# Editing a minibinder against an Aquimarina Roadblock/LAMTOR2 protein

The target is a Roadblock/LAMTOR2 domain-containing protein from an unclassified Aquimarina.

Target sequence: MSEKTPLQLDKVLEDTGADAALLLDLEGNVISASHVDYEQNIAAMVQMIYAMGSDLSQDLKNGELEQLLVKASAGFFVVNKHGEDAIIVIFSKEVSKIGRCLKMINTL

Starting binder: MSPKMRKTLADFKKMINYLPTDLLEIWVKYLKAKLARLEKQGASEDAQMEVRNKVKIGEKVLAKMKAEEANN

Predicted starting complex, target first:
Amino acid sequence: MSEKTPLQLDKVLEDTGADAALLLDLEGNVISASHVDYEQNIAAMVQMIYAMGSDLSQDLKNGELEQLLVKASAGFFVVNKHGEDAIIVIFSKEVSKIGRCLKMINTL
Amino acid sequence: MSPKMRKTLADFKKMINYLPTDLLEIWVKYLKAKLARLEKQGASEDAQMEVRNKVKIGEKVLAKMKAEEANN
Repeated sequence: MSEKTPLQLDKVLEDTGADAALLLDLEGNVISASHVDYEQNIAAMVQMIYAMGSDLSQDLKNGELEQLLVKASAGFFVVNKHGEDAIIVIFSKEVSKIGRCLKMINTL
Repeated sequence: MSPKMRKTLADFKKMINYLPTDLLEIWVKYLKAKLARLEKQGASEDAQMEVRNKVKIGEKVLAKMKAEEANN
């Protein structure tokens, strides 16, 4: 029987230091969101990027896509496959937190 | 078409309506290129059918979005 607690996005934000988080299914539907405005619009764009990254990874023979990091000049977001059926996204305006965010999101 | 394929296409149609018009246009171009690649590679009929239908759905939604923008 399962001992895992369901994913709590506010806890994820506390642990990673990120500003916002989004959990979606593999079809792009929002499961939950924390501090995300327009969550369905953002989820659609994340799903588009994830699908393209997945296709590219398979074309390159790198296997299944597990993680995307999108780093920009004033922030970043990390997209991780979560379990078999979901995608977790965290967003931060503090580029210096990339290492902490990557380390912590990989433990989920 | 299988029930699973029908659900996949319904979810796709729902999701792309949340995209800005210019991003949907880029995605439709991408899907057309993907379809051409799958056809050349001799990919399974189901894989080709899924992408072909996504192109059709994407083009229809895109045309509607562009028409709505032209009217206001």

Nothing here has been tested at the bench; all structures and effects on binding are computed predictions.

## D11N

Q: Asp11, in the binder's first helix, lies against the target's Glu27, pairing like charges. Does predicted binding rise after D11N?

A: No, it stays about flat, and the parent sequence (the best design so far) remains the starting binder. The variant cannot be placed reliably on the target. Removing the negative charge seems insufficient by itself.

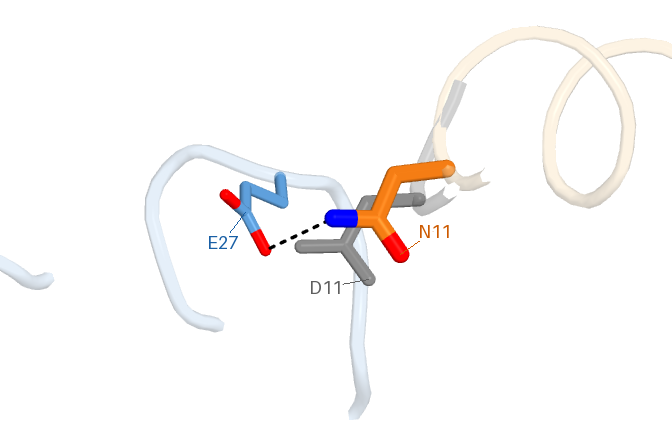
D11N beside the target's Glu27, with the old side chain gray, the new one orange and target residues blue. Only one of the repeated predictions is pictured each time, with dashes for its possible hydrogen bonds; the description keeps to bonds found in a majority of the models.

## K34E

Q: Lys34, in the binder's second helix, forms a salt bridge with the target's Asp55. True or false: K34E would cost some predicted binding.

A: True, so the edit is dropped. The variant's position is uncertain, but glutamate probably turns an attraction to Asp55 into a repulsion.

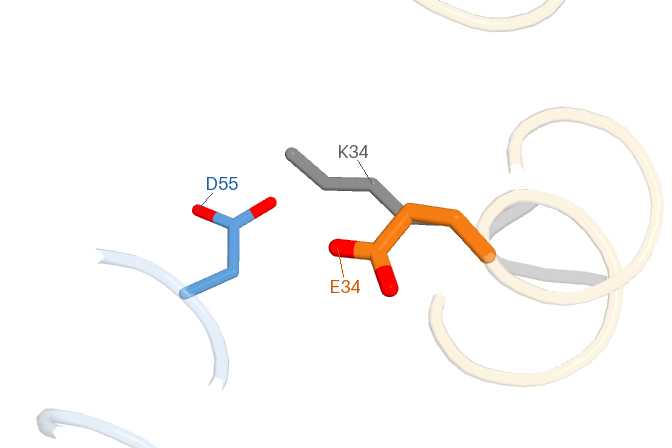
K34E with the target's Asp55.

## P20Y

Q: Pro20, in the loop between those binder helices, rests on the target's Met45. How does predicted affinity change with P20Y?

A: It falls, and proline stays. No dependable model of the complex emerges. Proline restricts the backbone, so replacing it may loosen the loop, or tyrosine may simply be too large.

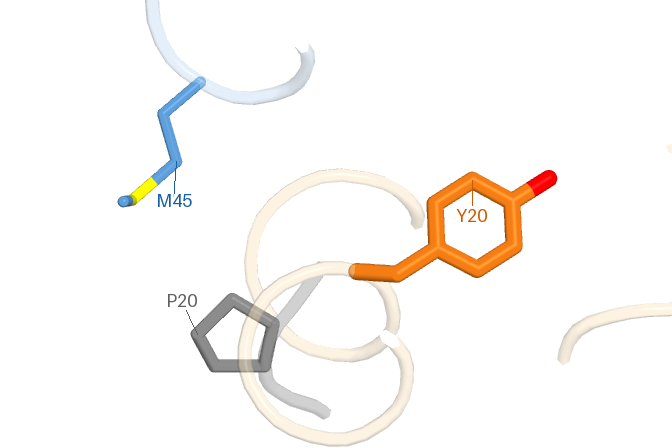
P20Y, laid onto the earlier design's pose, with the target's Met45.

## M15D

Q: Met15, in the binder's first helix, touches the target's Ala44. Relative to the parent sequence, would M15D be expected to raise or lower binding?

A: Lower it, most likely, so methionine is kept. The new contacts are uncertain. A short, charged aspartate is probably a poor partner for alanine's methyl group and costly to shield from water.

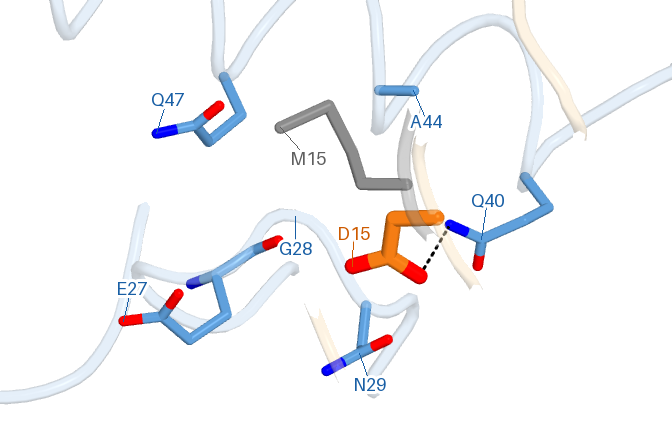
M15D among the target's Glu27, Gly28, Asn29, Gln40, Ala44 and Gln47.

## R37Y

Q: Arg37, in the binder's second helix, only grazes the target's Asp59. Does modelled binding rise after R37Y?

A: No, it falls, and arginine stays. The variant has no trustworthy placement, and so faint a contact explains little. Arginine's positive charge may help at a distance near this acidic stretch.

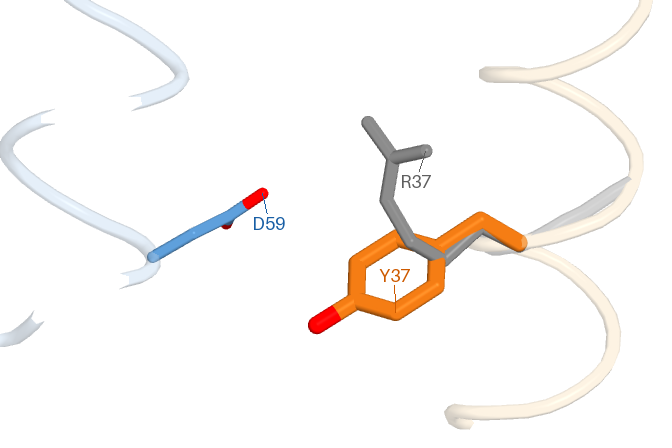
R37Y, laid onto the earlier design's pose, with the target's Asp59.

## L19F

Q: The binder's loop residue Leu19 nestles against the target's Ala44 and Met45. True or false: L19F would weaken predicted binding.

A: True, and the edit is discarded. How the variant sits is unresolved. Both side chains are hydrophobic, which suggests that the rigid ring is the wrong size or shape for this spot.

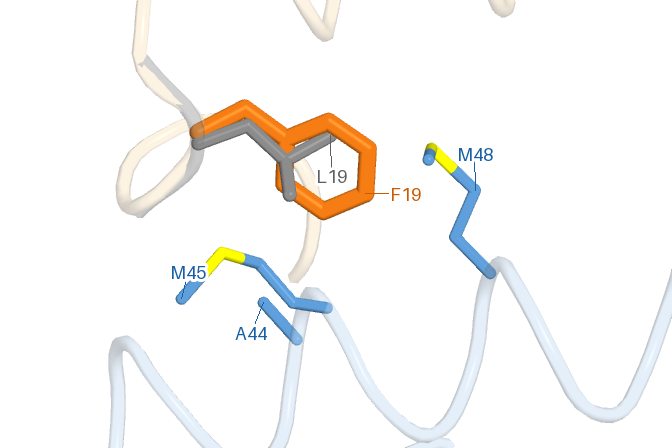
L19F, laid onto the earlier design's pose, with the target's Ala44, Met45 and Met48.

## Y30F

Q: Tyr30, in the binder's second helix, lies along the target's Met52 and Asp55 and hydrogen bonds to Asp55. What does Y30F do to predicted affinity?

A: It holds about steady, and the parent sequence stands. Phenylalanine touches the same residues without the hydrogen bond, so the hydroxyl appears to add little to what the ring provides.

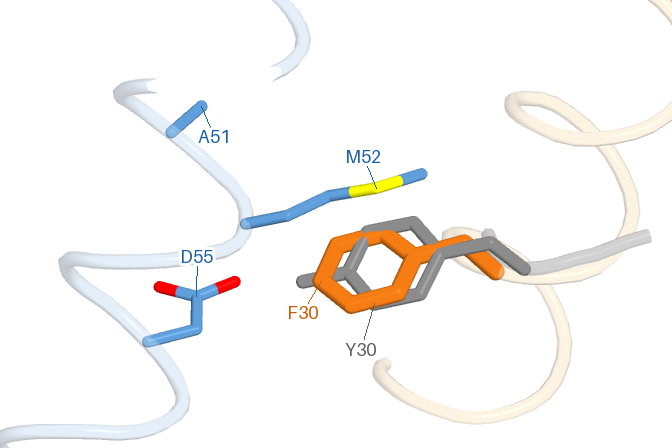
Y30F with the target's Ala51, Met52 and Asp55.

## L23W

Q: Leu23, in the binder's second helix, contacts the target's Met45 and Met48. Would L23W be expected to raise or lower binding?

A: Raise it, and by a wide margin; this variant becomes the parent sequence. Tryptophan keeps both methionine contacts and reaches the target's Ile49, while the binder's Ile26 now meets Met48. The broad indole ring probably covers hydrophobic surface that leucine leaves exposed.

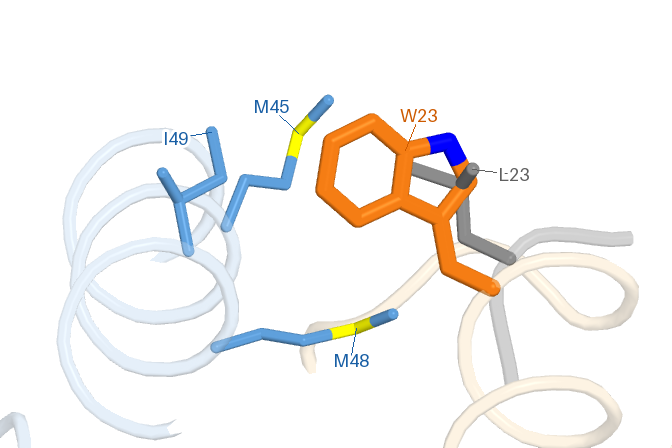
L23W with the target's Met45, Met48 and Ile49.

## L19I

Q: With Trp23 in place, the binder's Leu19 still sits against the target's Ala44 and Met45. Does predicted binding rise after L19I?

A: No, it falls, and leucine stays. Isoleucine touches the same residues, and the binder's Lys14 even gains a hydrogen bond to the target's Asn29, so the contacts do not explain the loss. Branching next to the backbone may suit the loop less well.

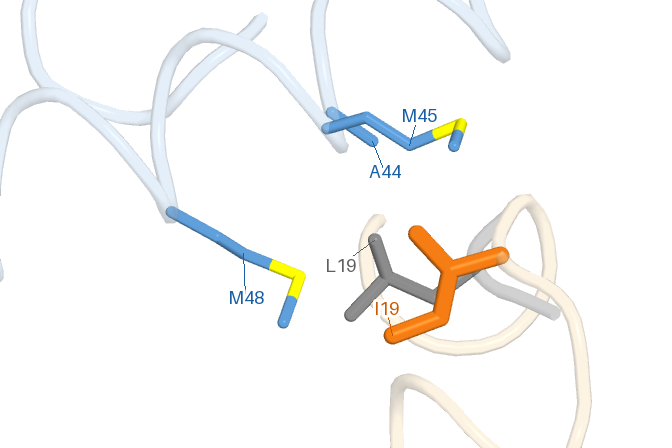
L19I with the target's Ala44, Met45 and Met48.

## Y18H

Q: Tyr18, in the binder's first helix, leans on the target's Gln40 and Asn41, hydrogen bonding to Gln40 and, through backbone, to Asn41. True or false: Y18H would sacrifice some predicted binding.

A: True, so tyrosine is retained. Histidine still touches Gln40 and keeps the backbone bond, but loses the hydrogen bond to Gln40 and the packing against Asn41. Its smaller ring probably cannot span the same surface.

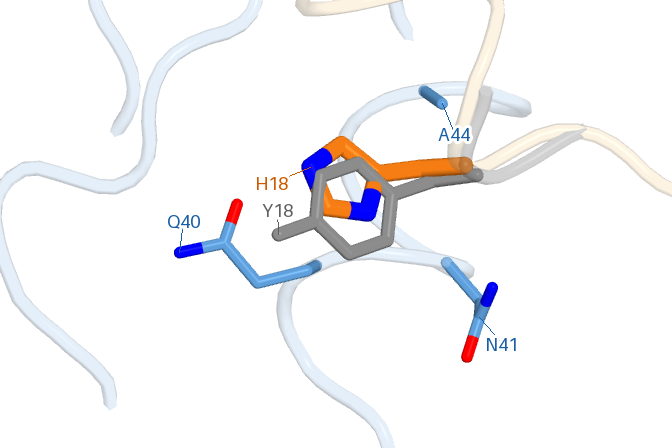
Y18H with the target's Gln40, Asn41 and Ala44.

## L19A

Q: The binder's Leu19 covers the target's Ala44 and Met45. How does predicted affinity respond to L19A?

A: It falls sharply, and the edit is rejected. Alanine only brushes the target's Ala44 and Met48. The binder's Met15 picks up contacts with Gly28 and Met48, but its Ile26 leaves Met48. Alanine likely leaves a gap; with phenylalanine and isoleucine also faring worse, the site seems to need leucine's shape as well as its bulk.

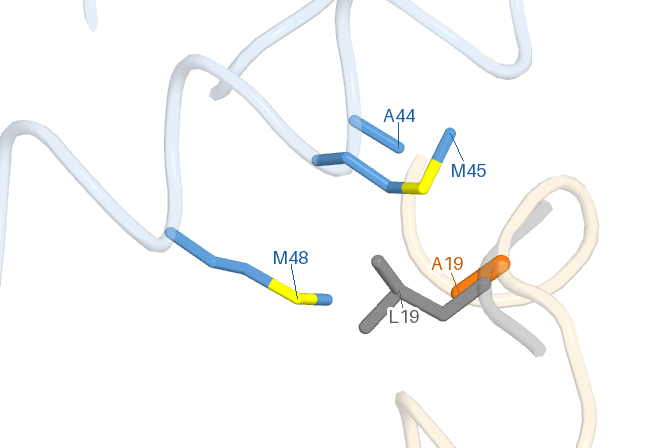
L19A with the target's Ala44, Met45 and Met48.

## Y18E

Q: The binder's Tyr18 packs and hydrogen bonds at the target's Gln40 and Asn41. Relative to the parent sequence, should Y18E raise or lower modelled binding?

A: Lower it, and greatly, so tyrosine stays. The variant cannot be positioned with confidence. Glutamate removes the ring altogether and brings a negative charge, either of which could explain a heavier loss than with histidine.

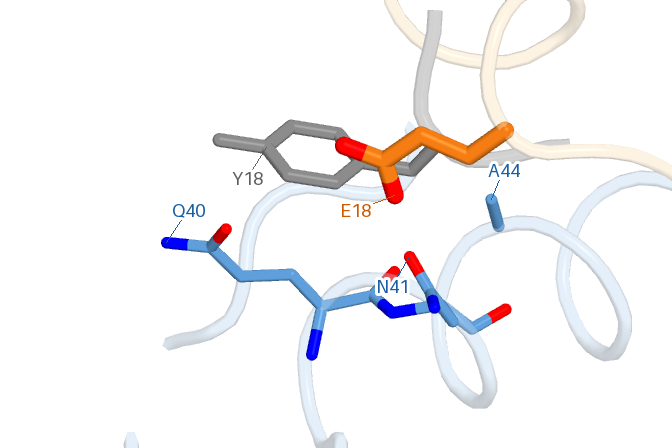
Y18E with the target's Gln40, Asn41 and Ala44.

## K34E with Trp23 present

Q: In the current parent sequence, the binder's Lys34 still forms its salt bridge with the target's Asp55. Does predicted binding rise after K34E here?

A: No, it falls steeply, and lysine is kept. Again the binding arrangement is unclear. The improved packing at Trp23 apparently cannot offset a negative charge facing Asp55.

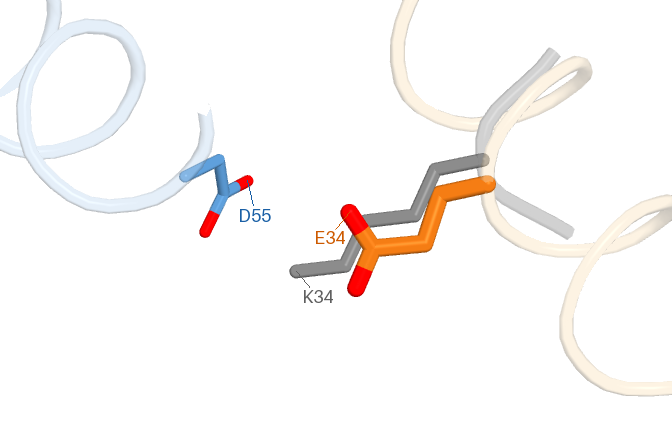
K34E in the Trp23 binder, with the target's Asp55.

## T8H

Q: Thr8, in the binder's first helix, scarcely reaches the target's Glu27. True or false: T8H would cost some predicted binding.

A: False; it is predicted to gain binding, and the edit joins the parent sequence. Histidine rests against Glu27 and hydrogen bonds to it, while the binder's Lys14 gains a hydrogen bond to the target's Asn29. The longer side chain probably brings a donor within reach of the carboxylate.

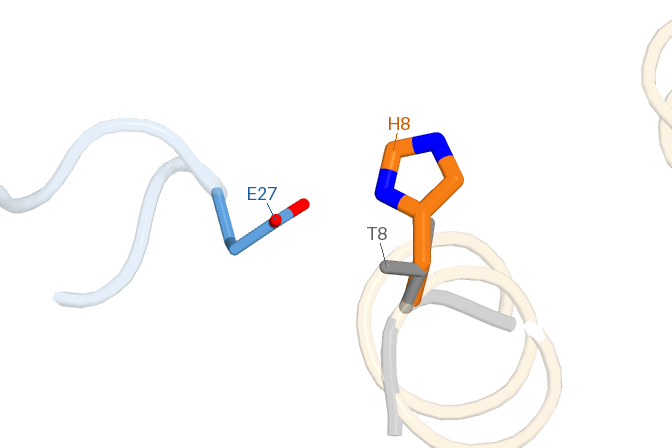
T8H with the target's Glu27.

## D11K

Q: The binder's Asp11 still presses its negative charge close to the target's Glu27. What happens to predicted affinity with D11K?

A: It rises, and the edit is carried forward. Lysine lies along Glu27 and makes a backbone hydrogen bond with the target's Asn29. The binder's Met15 gains a backbone bond to Asn29 and a contact with Gly28, while its Lys14 trades a hydrogen bond to Asn29 for packing and its Tyr18 stops packing against Asn41. Since asparagine made little difference earlier, a long, positive side chain probably helps this acidic loop beyond relieving repulsion, though no salt bridge appears.

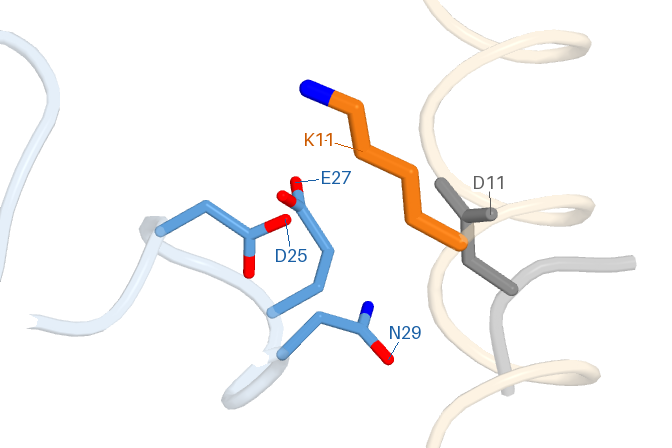
D11K with the target's Asp25, Glu27 and Asn29.

## K11Q

Q: The binder's Lys11 now touches the target's Glu27 and has a backbone bond with Asn29. Would K11Q be expected to raise or lower binding?

A: Lower it considerably, so lysine stays. Glutamine still touches Glu27 and hydrogen bonds to Asn29. However, the binder's Lys14 packing and Met15 backbone bond at Asn29 disappear, as does its Trp27 contact with the target's Ala51. Positive charge may help seat the binder in a way that a neutral amide cannot.

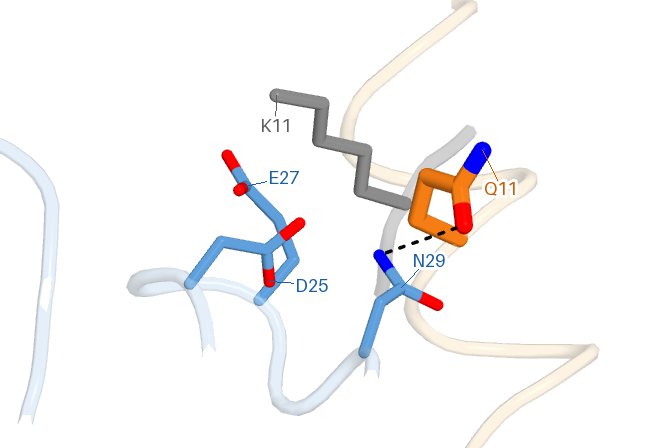
K11Q with the target's Asp25, Glu27 and Asn29.

## K14F

Q: Lys14, in the binder's first helix, rests against the target's Asn29. Does predicted binding rise after K14F?

A: No, it stays roughly flat, and the parent sequence is unchanged. Phenylalanine also touches Asn29. The binder's Lys11 gains a salt bridge with the target's Asp25 and its Tyr18 regains packing against Asn41, but the Met15 backbone bond to Asn29 and the Tyr18 bond to Gln40 are lost. These shifts may cancel out.

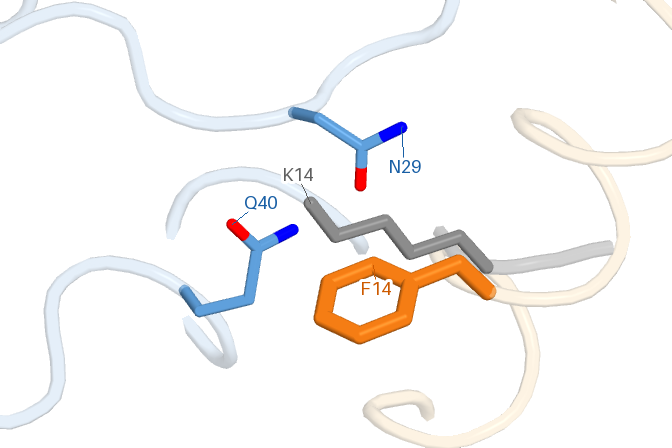
K14F with the target's Asn29 and Gln40.

## K11V

Q: The binder's Lys11 meets the target's loop at Glu27 and Asn29. True or false: K11V would give up some predicted binding.

A: True, a great deal of it, and the edit is dropped. Valine touches the target's Leu26 and Glu27 but lacks the bond to Asn29. The binder's His8 loses its hold on Glu27, and its Lys14 no longer rests on Asn29. A short, uncharged side chain probably cannot keep this helix seated against the loop.

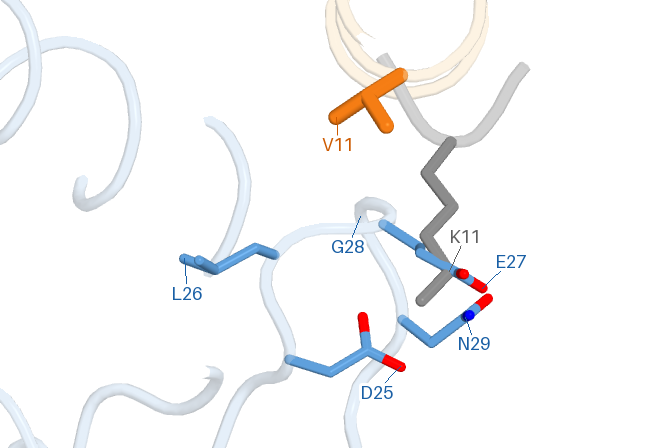
K11V with the target's Asp25, Leu26, Glu27, Gly28 and Asn29.

## The final design

The best design carries T8H+D11K+L23W. It is predicted to bind far better than the starting binder, with a confidently modelled interface.

Final sequence: MSPKMRKHLAKFKKMINYLPTDWLEIWVKYLKAKLARLEKQGASEDAQMEVRNKVKIGEKVLAKMKAEEANN

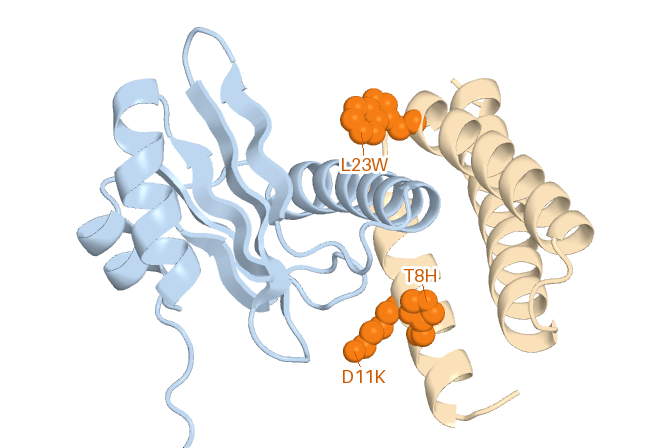
The whole final complex, with the target pale blue, the binder pale orange and side chains that differ from the start as orange spheres.

## What this target wants from a binder

The predictions favor close hydrophobic coverage of the target's helical face from Ala44 to Met52. The largest gain comes from tryptophan at binder position 23, over Met45, Met48 and Ile49. Beside it, they favor the binder's Met15, Leu19 and Pro20, with Ile26 and Trp27 adding contacts that no edit probed. Binder position 18 does best with tyrosine against the target's Gln40 and Asn41.

Around this core, they favor positive charges and hydrogen-bond donors facing the target's acids: the binder's His8 and Lys11 at the Glu27 loop, Lys34 at Asp55, and Arg37 near Asp59. Binder positions 14 and 30 are more forgiving, each accepting phenylalanine with little change.

The predictions argue against acidic side chains at binder positions 11, 15, 18 and 34, against trading Lys11 for a neutral residue, and against enlarging, shrinking or reshaping Leu19.